Engineer: The target is the transcriptional regulator SlyA from Methanobacteriaceae.

Target sequence: MEEKKLGFLIANLFNDYTNYMNSYLKEMDLTLSQTRVLLVLALNNGVSIDYLAEKANIGKSSVTKSVKILEKKGFLTKEIDPEDNRRKIVKITKKGKEIQKAALQINNEIEESIISKIGENEIKTLKEQLITLDELIKN

Starting antibody Fv, numbered sequentially along each chain: VH: QVQLLESGAVLARPGTSVKISCKASGFDILFEMMHWVKQRPGQGLEWIGGNFFLIDREMYDPKFQGRVTITADTSTSTVFMELSSLRSEDTAVYYCARSHLPSLGYWGQGTLVTVSS VL: DIQMTQSPSSLSASVGDRVTITCKASQDISNQLSWYQQKPEKAPKSLIYYATSLMDGVPSRFSGSGSGTDYTLTISSLQPEDFATYYCLQLYDAPRTFGGGTKVEIK

This is the structural model for those sequences.
Amino acid sequence: MEEKKLGFLIANLFNDYTNYMNSYLKEMDLTLSQTRVLLVLALNNGVSIDYLAEKANIGKSSVTKSVKILEKKGFLTKEIDPEDNRRKIVKITKKGKEIQKAALQINNEIEESIISKIGENEIKTLKEQLITLDELIKN
Amino acid sequence: QVQLLESGAVLARPGTSVKISCKASGFDILFEMMHWVKQRPGQGLEWIGGNFFLIDREMYDPKFQGRVTITADTSTSTVFMELSSLRSEDTAVYYCARSHLPSLGYWGQGTLVTVSS
Amino acid sequence: DIQMTQSPSSLSASVGDRVTITCKASQDISNQLSWYQQKPEKAPKSLIYYATSLMDGVPSRFSGSGSGTDYTLTISSLQPEDFATYYCLQLYDAPRTFGGGTKVEIK
């Protein structure tokens, strides 16, 4: 069929992956954006909204919405920064760590399924090429 | 290895309740969505409900709402389904199942529940 | 509730035939559809997840296709062990709903 440009392939893949992940995350009452916020907090607790937006690679408004929802669910808290009372930091709760662990298991199952169909060496090469492409686009 | 082993066949009277079990091995039931599925003799599959036990997120088909409860005992790795106010149309095989790769990827062997006067 | 209309309800086929089974959802389910095979007196077995992806150990003669509301299970060359009843299930929203089933019988 028609040869598709890289930008089109990337956009379609992102949409398909997002829909795929969200189909499973609905059982956990989570979205992909919320899961990414929790992942960043699980790795680096007590951080700002700006840090979350940068590391989760999500727009600041989406991060703010996700933090509000996750706080209401009891998965994170907002606190005054003890070293700078002009700013707030976000911390993950015990319940938040537990739900993030469950979400990570889903992602691991999907990755294992993809590797079993395409091959470990082929996926390794693909990951390297995606990293290179991202670096070319950023610079 | 994931395995689901259901309890044995049950004979019950109309108007009573039944509680059947599904013993899980090879995974932690707290972190998985567990489901129950009904199949009447010679009929198709019908989803009853499920529970994601970590956050107690229950979902039931409206046809069973109010008569069914899906619970777990994590210390014994066992999932339960309790169905109350039994009717003759509740005579069926009941399967427990676990989510895997957006599907019901693991199934128990089924439990026959017979409701007769 | 999302209604799943599965067709045909039954079909007769010979070994080696191509078999096609369809499921139509009452709304867009964004590929959140799975296919199951059930033999008499046995629990269902998952064949296809996310509309097109084969579960591990499922023969490549099975394939899934479709998007939006219309989905298809195809068996490219029917084998003796494929005579069974097949079901689709949507996982887009609660309650989860099965199609009515398709019984594939030997001709």
């Amino acid at each position: 069929m028609e040869e598709k440009k890289l930008g089109f392939l990337i956009a379609n893949l992102f949409n398909d992956y997002t829909n795929y992940m969200n189909s499973y995350l609905k059982e956990m009452d989570l979205t992909l954006s919320q899961t990414r916020v929790l992942l960043v907090l699980a790795l680096n607790n007590g951080v700002s909204i700006d840090y979350l937006a940068e590391k989760a690679n999500i727009g600041k408004s989406s991060v703010t919405k996700s933090v509000k929802i996750l706080e209401k669910k009891g998965f994170l808290t907002k606190e005054i920064d003890p070293e700078d009372n002009r700013r707030k930091i976000v911390k993950i709760t015990k319940k938040g760590k537990e739900i993030q662990k469950a979400a990570l298991q889903i992602n691991n199952e999907i990755e294992e399924s993809i590797i079993s169909k395409i091959g470990e060496n082929e996926i390794k090469t693909l990951k390297e090429q995606l990293i290179t492409l991202d670096e070319l686009i950023k610079n | 290895q994931v395995q689901l082993l259901e309890s044995g066949a049950v004979l019950a009277r109309p108007g009573t309740s039944v509680k059947i079990s599904c013993k899980a091995s090879g995974f932690d039931i707290l972190f998985e969505m567990m489901h129950w599925v009904k199949q009447r003799p010679g009929q198709g599959l019908e989803w009853i409900g499920g529970n994601f036990f970590l956050i107690d997120r229950e979902m039931y088909d409206p046809k069973f709402q109010g008569r069914v409860t899906i619970t777990a005992d994590t210390s014994t790795s066992t999932v339960f389904m309790e169905l109350s106010s039994l009717r003759s149309e509740d005579t069926a095989v009941y399967y427990c199942a676990r989510s895997h790769l957006p599907s019901l990827g693991y199934w128990g062997q089924g439990t026959l529940v017979t409701v007769s006067s | 509730d999302i209604q799943m209309t599965q067709s045909p309800s039954s079909l007769s086929a010979s070994v080696g035939d191509r078999v096609t089974i369809t499921c139509k959802a009452s709304q867009d389910i964004s590929n959140q559809l799975s296919w199951y095979q059930q033999k008499p007196e046995k629990a269902p077995k998952s064949l296809i997840y996310y509309a097109t992806s084969l579960m591990d150990g499922v023969p490549s003669r099975f394939s899934g296709s479709g998007s939006g509301t219309d989905y298809t299970l195809t068996i490219s060359s029917l084998q003796p062990e494929d005579f069974a009843t097949y079901y689709c299930l949507q996982l887009y929203d609660a309650p989860r709903t099965f199609g009515g089933g398709t019984k594939v019988e030997i001709k």

Analyst: All the structures and binding outcomes here are computed, and none has been measured.

Engineer: The first step is heavy R57->V, in CDR-H2. Any binding penalty?

Analyst: Yes, a predicted penalty. A long, positive side chain becomes a short, branched, nonpolar one. Neither version has a reliable pose on the target, so I can't tie the loss to a contact.

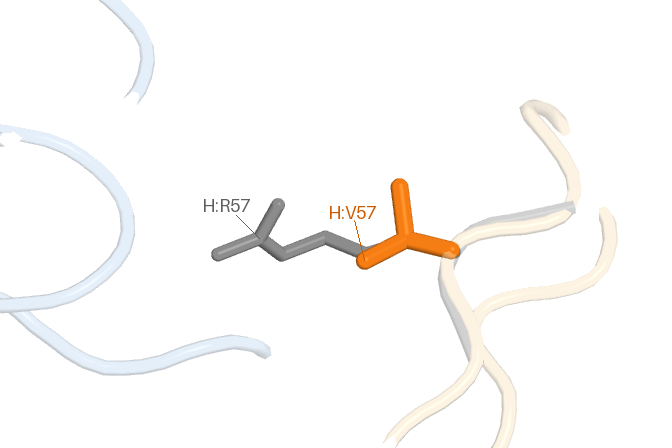
Heavy R57->V, with no target residue near enough to draw; close-ups show the old side chain in gray, the new in orange and target residues in blue. Only one of the repeated predictions is pictured each time, with dashes for its possible hydrogen bonds; the text counts only contacts that most of the models share.

Engineer: Does heavy R57->Y weaken or strengthen the association?

Analyst: It weakens it in the prediction, and the pose stays uncertain. Tyrosine restores bulk but no charge, so size alone seems insufficient here.

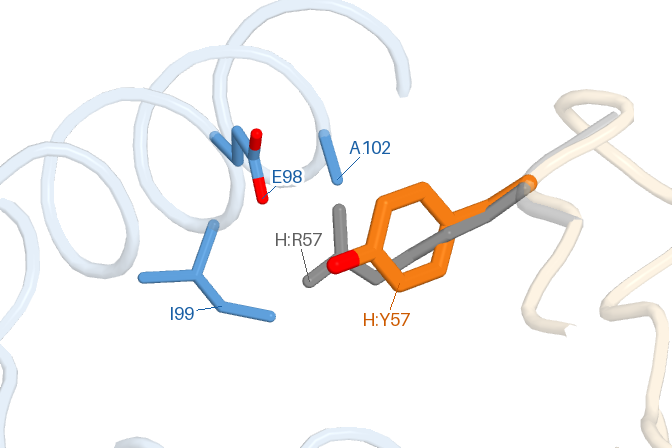
Heavy R57->Y, with target E98, I99 and A102.

Engineer: My colleague thinks heavy I55->E, in the same loop, binds more poorly than the starting design. Is that true?

Analyst: The prediction agrees with your colleague. A carboxylate is costlier to bury than isoleucine, which might matter, but neither design docks clearly enough to tell.

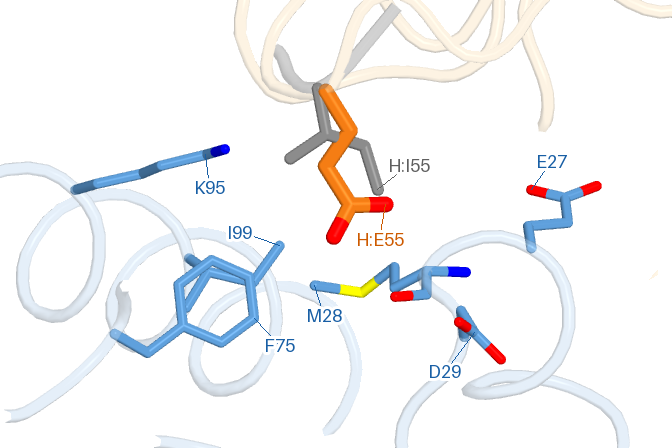
Heavy I55->E, with target M28, D29, F75 and I99 among the residues drawn.

Engineer: Is complex formation favoured or disfavoured by heavy R57->K?

Analyst: Neither; predicted binding is about the same, and arginine stays. The pose is still unresolved, but lysine holds up where valine and tyrosine don't, suggesting a preference for a long, positive side chain.

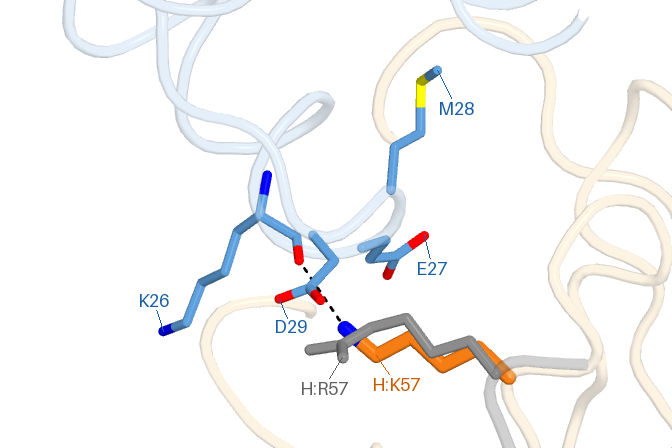
Heavy R57->K, with target K26, E27, M28 and D29.

Engineer: Any penalty from heavy H100->K, in CDR-H3?

Analyst: None predicted, and no bonus either. The histidine version has no dependable pose, while lysine just grazes target Y24 and E109. A positive charge could suit that glutamate, but the contact may be too slight to help. Histidine stays.

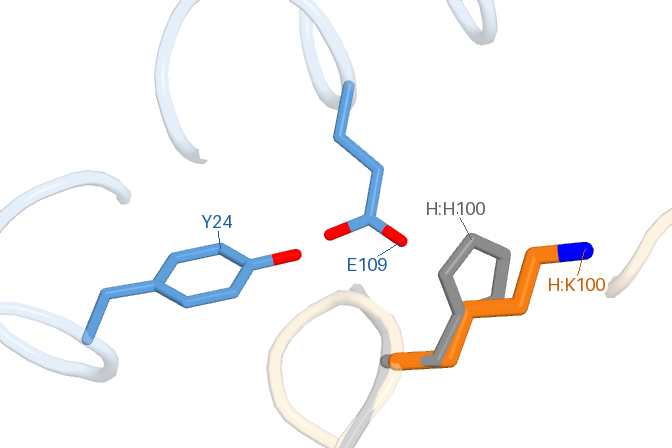
Heavy H100->K, with target Y24 and E109.

Engineer: Does the neighbouring edit, heavy L101->N, weaken or strengthen binding?

Analyst: It is predicted to weaken it. Asparagine replaces a greasy side chain with a polar amide. Lost hydrophobic packing is plausible, though neither model is settled enough to show it.

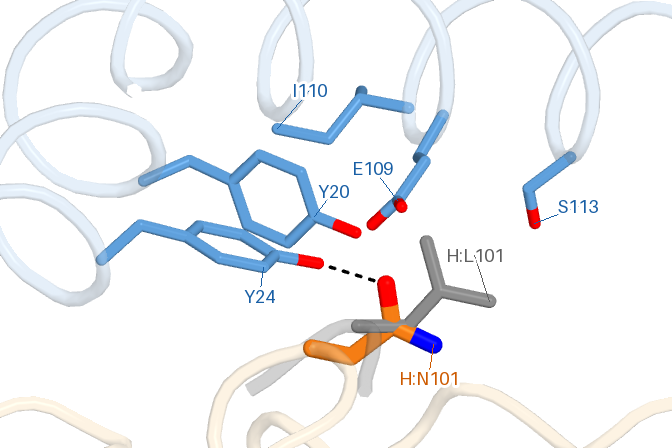
Heavy L101->N, with target Y20, Y24, E109, I110 and S113.

Engineer: Is my colleague right that light Y49->I, in the framework, makes a poorer binder?

Analyst: Yes, as modelled. The edit removes both an aromatic ring and a hydroxyl, and with both poses uncertain I can't say which matters. The starting sequence remains the working design.

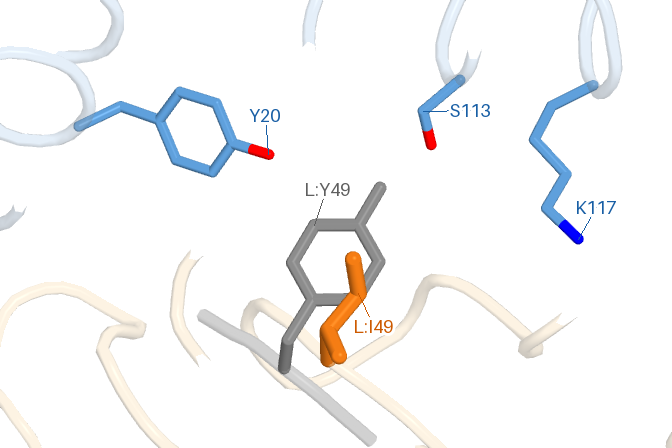
Light Y49->I, with target Y20, S113 and K117.

Engineer: Does heavy M33->F, in CDR-H1, favour or disfavour the complex?

Analyst: It favours it in the prediction, and becomes the working design. With methionine there is no trustworthy pose; now the binder settles with phenylalanine against E27, on a target helix. A rigid ring may give the glutamate's carbon chain a firmer surface than flexible methionine does.

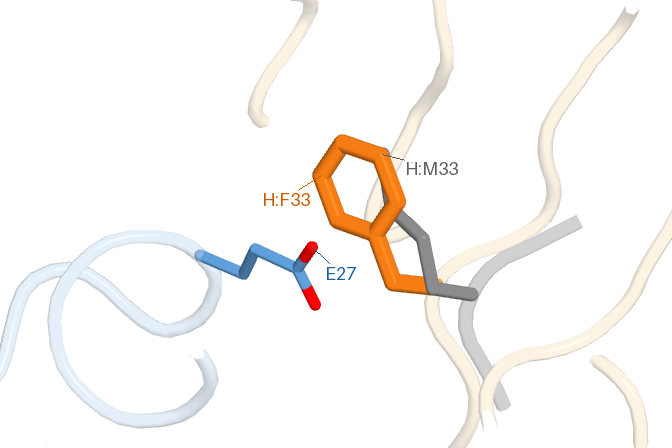
Heavy M33->F, with target E27.

Engineer: On that background, any penalty from heavy L101->I?

Analyst: Yes, there is a predicted cost. This CDR-H3 leucine packs against target E109, I110 and S113, and its backbone hydrogen-bonds to target Y24. With isoleucine, the pose becomes uncertain again. Since polar asparagine and hydrophobic isoleucine both fall short, I infer that leucine's shape matters. Branching nearer the backbone may spoil the fit.

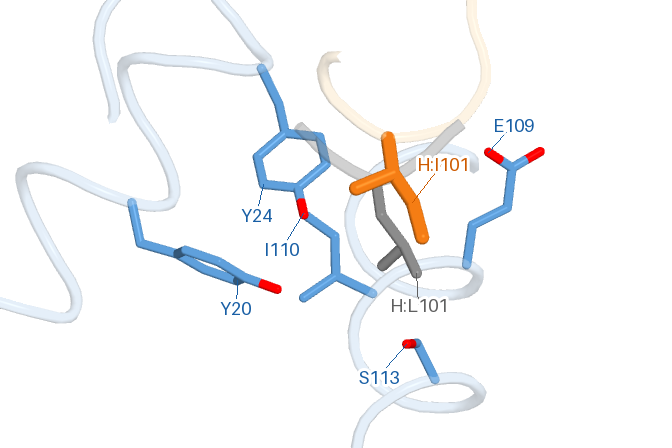
Heavy L101->I, with target Y20, Y24, E109, I110 and S113.

Engineer: Does heavy S99->A, also in CDR-H3, weaken or strengthen the association?

Analyst: It weakens the computed association. Serine only brushes target Y24 and E27, yet alanine leaves no reliable pose. The hydroxyl may suit these polar neighbours or support the loop, but such faint contacts don't explain the loss.

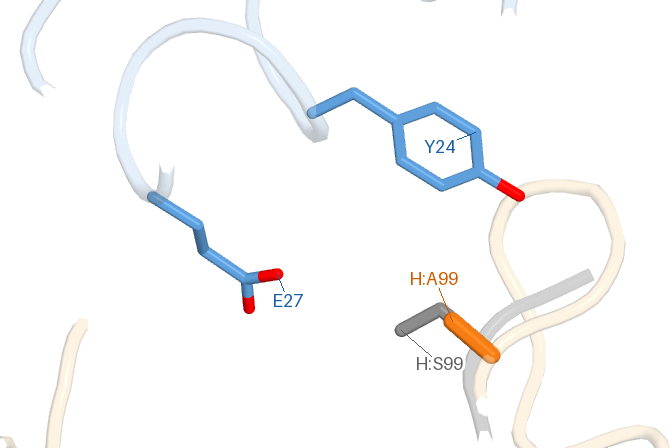
Heavy S99->A, with target Y24 and E27.

Engineer: My colleague expects heavy F31->Y, in CDR-H1, to bind more poorly than the working design. Does it?

Analyst: No, it is predicted to bind more strongly, so the edit is kept. Phenylalanine rests on target E98 and A102, whereas tyrosine rests on K101 and A102 of the same helix. Heavy R57 also gains a hydrogen bond to the backbone of target E27. A ring with a polar tip may suit this charged surface, and the gain may partly come from the binder reseating.

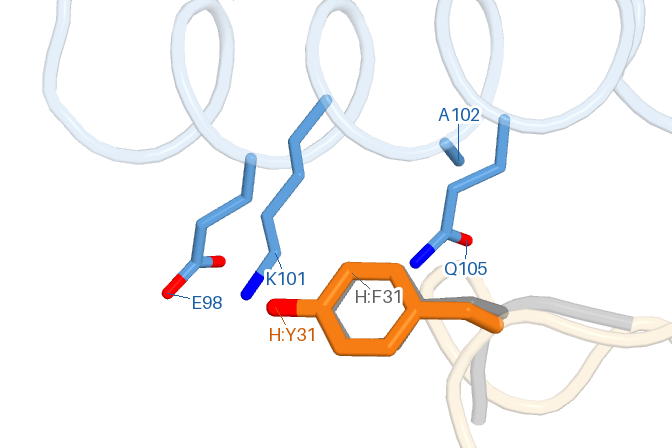
Heavy F31->Y, with target E98, K101, A102 and Q105.

Engineer: Is complex formation favoured or disfavoured by heavy F52->G, in CDR-H2?

Analyst: Strongly disfavoured, by prediction. Phenylalanine covers target M28 and I99, a hydrophobic patch on the helices. With glycine, the binder no longer docks convincingly. The ring probably acts as an anchor, and glycine may also loosen the loop.

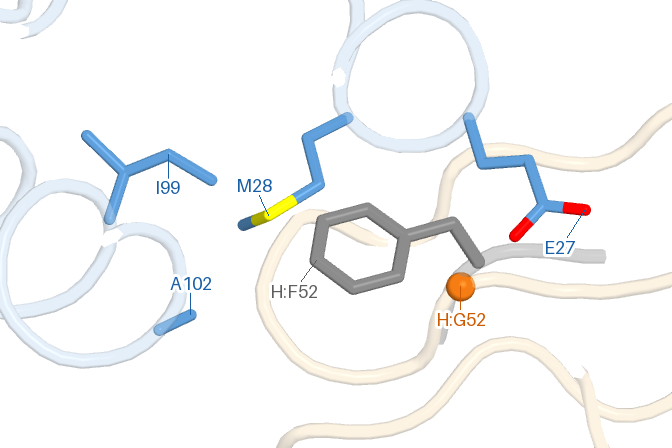
Heavy F52->G, with target E27, M28, I99 and A102.

Engineer: Any penalty from heavy E32->H, in CDR-H1?

Analyst: None; it is a large predicted bonus, and joins heavy Y31 and F33 in the working design. The glutamate sits close to target E109, negative against negative. Histidine only skims target Q105 and E109, so the likely benefit is relief of that repulsion.

Other contacts shift too. Heavy I55 now packs on target F75, in a loop, and light Q32 hydrogen-bonds to target K26. Light Y50 leaves target N19, and light R96 loses its salt bridge to target E27, yet the design comes out well ahead.

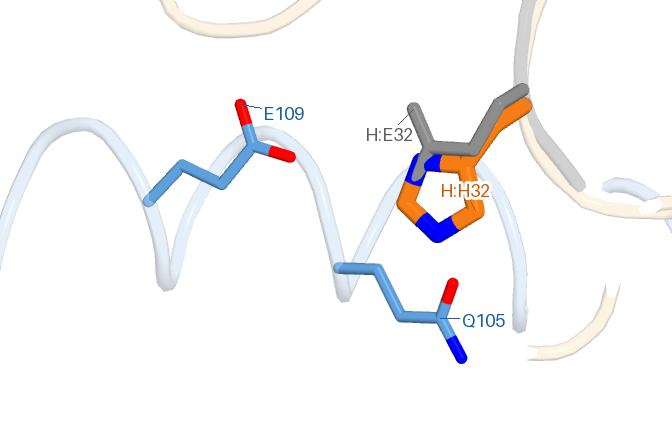
Heavy E32->H, with target Q105 and E109.

Engineer: Does heavy F33->Y weaken or strengthen binding?

Analyst: It sharply weakens predicted binding. Both rings pack against target E27, so the contacts don't explain it. The added hydroxyl may be crowded, or buried without a partner. The same substitution helps at heavy 31, which shows how much the local setting matters.

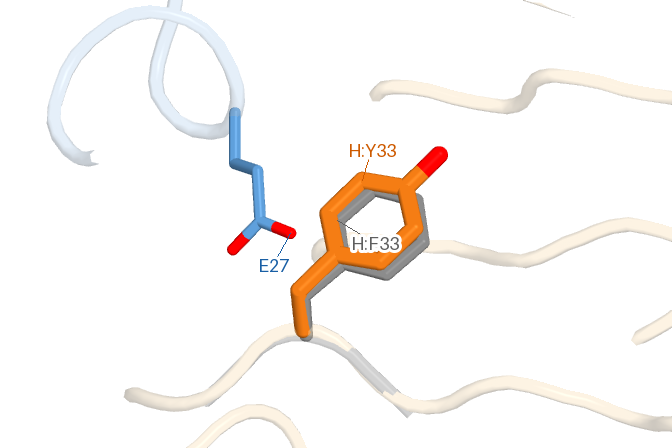
Heavy F33->Y, with target E27.

Engineer: Is it true, as my colleague thinks, that heavy R57->Q binds more poorly than the working design?

Analyst: Yes, far more poorly in the prediction. Arginine hydrogen-bonds to the backbone of target K26 and E27 and packs against D29, in the adjoining loop. Glutamine keeps only the packing, and the bond from light Q32 to target K26 goes too. A long, positive donor seems to suit these backbone carbonyls and the nearby aspartate. That also fits the earlier results with lysine, valine and tyrosine.

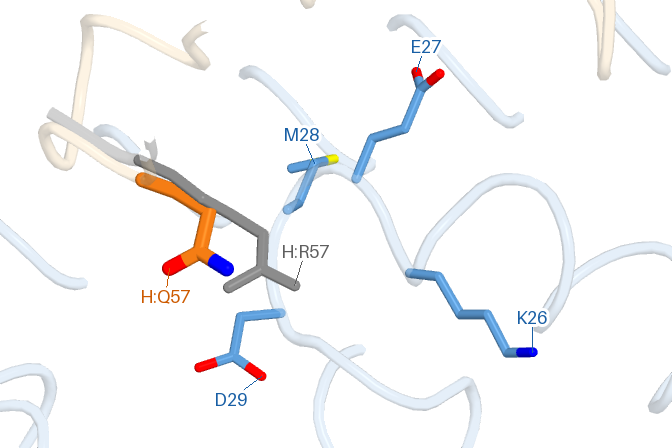
Heavy R57->Q, with target K26, E27, M28 and D29.

Engineer: Does light Y50->L, in CDR-L2, favour or disfavour the complex?

Analyst: It disfavours it, as computed. Tyrosine packs on target Y20, and leucine on both N19 and Y20. Heavy P102 gains contact with target S23, and light R96 regains its salt bridge to target E27. But heavy I55 leaves target F75, and the hydrogen bonds from heavy H100 to target E109 and light Q32 to target K26 disappear. The aromatic ring may hold the binder in a better overall orientation, so it stays.

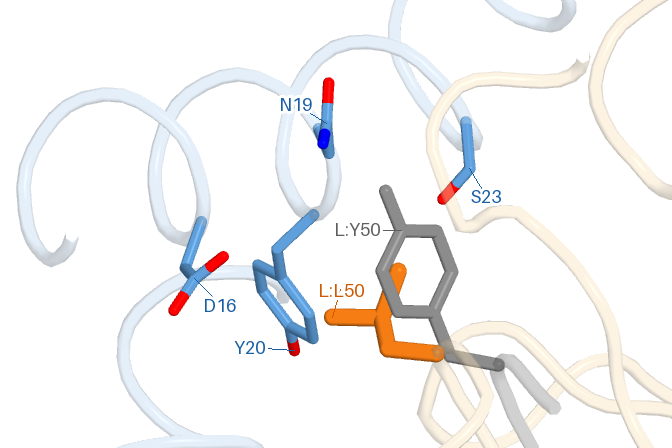
Light Y50->L, with target D16, N19, Y20 and S23.

Engineer: Any penalty from heavy P102->N, in CDR-H3?

Analyst: None predicted, and no bonus either, so proline stays. Both residues pack against target Y24. With asparagine, heavy H100 loses its hydrogen bond and packing with target E109, and heavy L101 loses its backbone bond to target Y24. Proline may help shape the loop, but the contacts don't explain why those losses leave the outcome about the same.

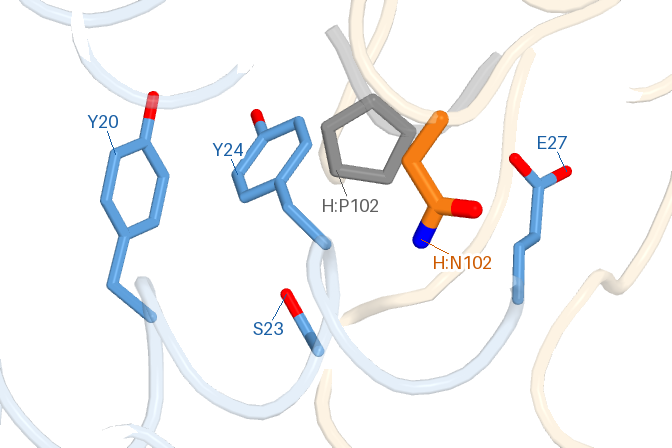
Heavy P102->N, with target Y20, S23, Y24 and E27.

Engineer: Which design is best overall?

Analyst: The one combining heavy M33->F, F31->Y and E32->H. It is predicted to bind far better than the start, with moderate confidence in the modelled interface.

Its sequence is: VH: QVQLLESGAVLARPGTSVKISCKASGFDILYHFMHWVKQRPGQGLEWIGGNFFLIDREMYDPKFQGRVTITADTSTSTVFMELSSLRSEDTAVYYCARSHLPSLGYWGQGTLVTVSS VL: DIQMTQSPSSLSASVGDRVTITCKASQDISNQLSWYQQKPEKAPKSLIYYATSLMDGVPSRFSGSGSGTDYTLTISSLQPEDFATYYCLQLYDAPRTFGGGTKVEIK

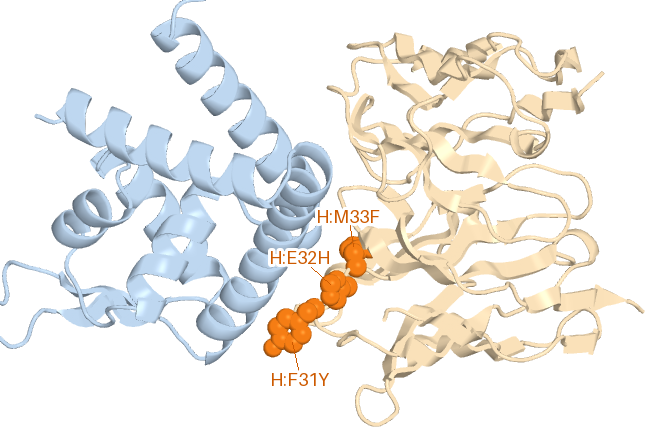
The final complex, with the target in pale blue, the binder in pale orange and the side chains that differ from the start as orange spheres.

Engineer: So what does this target want from a binder?

Analyst: The predictions favour well-fitted rings and hydrophobic side chains against its helices: heavy F52 on target M28 and I99, heavy L101 on target E109, I110 and S113, heavy F33 on target E27, and heavy Y31 on target K101 and A102. Heavy I55 adds nonpolar contact with target F75. Tyrosines are preferred at light 49 and 50, both against target Y20, with Y49 also hydrogen-bonding to target S113.

Around the acidic residues, they favour donors and positive charge. Heavy 57 suits a long, basic side chain reaching the backbone of target K26 and E27, and heavy S99 hydrogen-bonds to E27 in the final model. Target E109 takes a hydrogen bond from heavy H100 and a salt bridge from heavy R98, though that arginine is untested by any edit.

They disfavour an acid at heavy 32, beside target E109, or at heavy 55. They also argue against removing the ring at heavy 52, putting an uncharged residue at heavy 57, and even small changes at fitted positions: tyrosine at heavy 33, alanine at heavy 99 or isoleucine at heavy 101.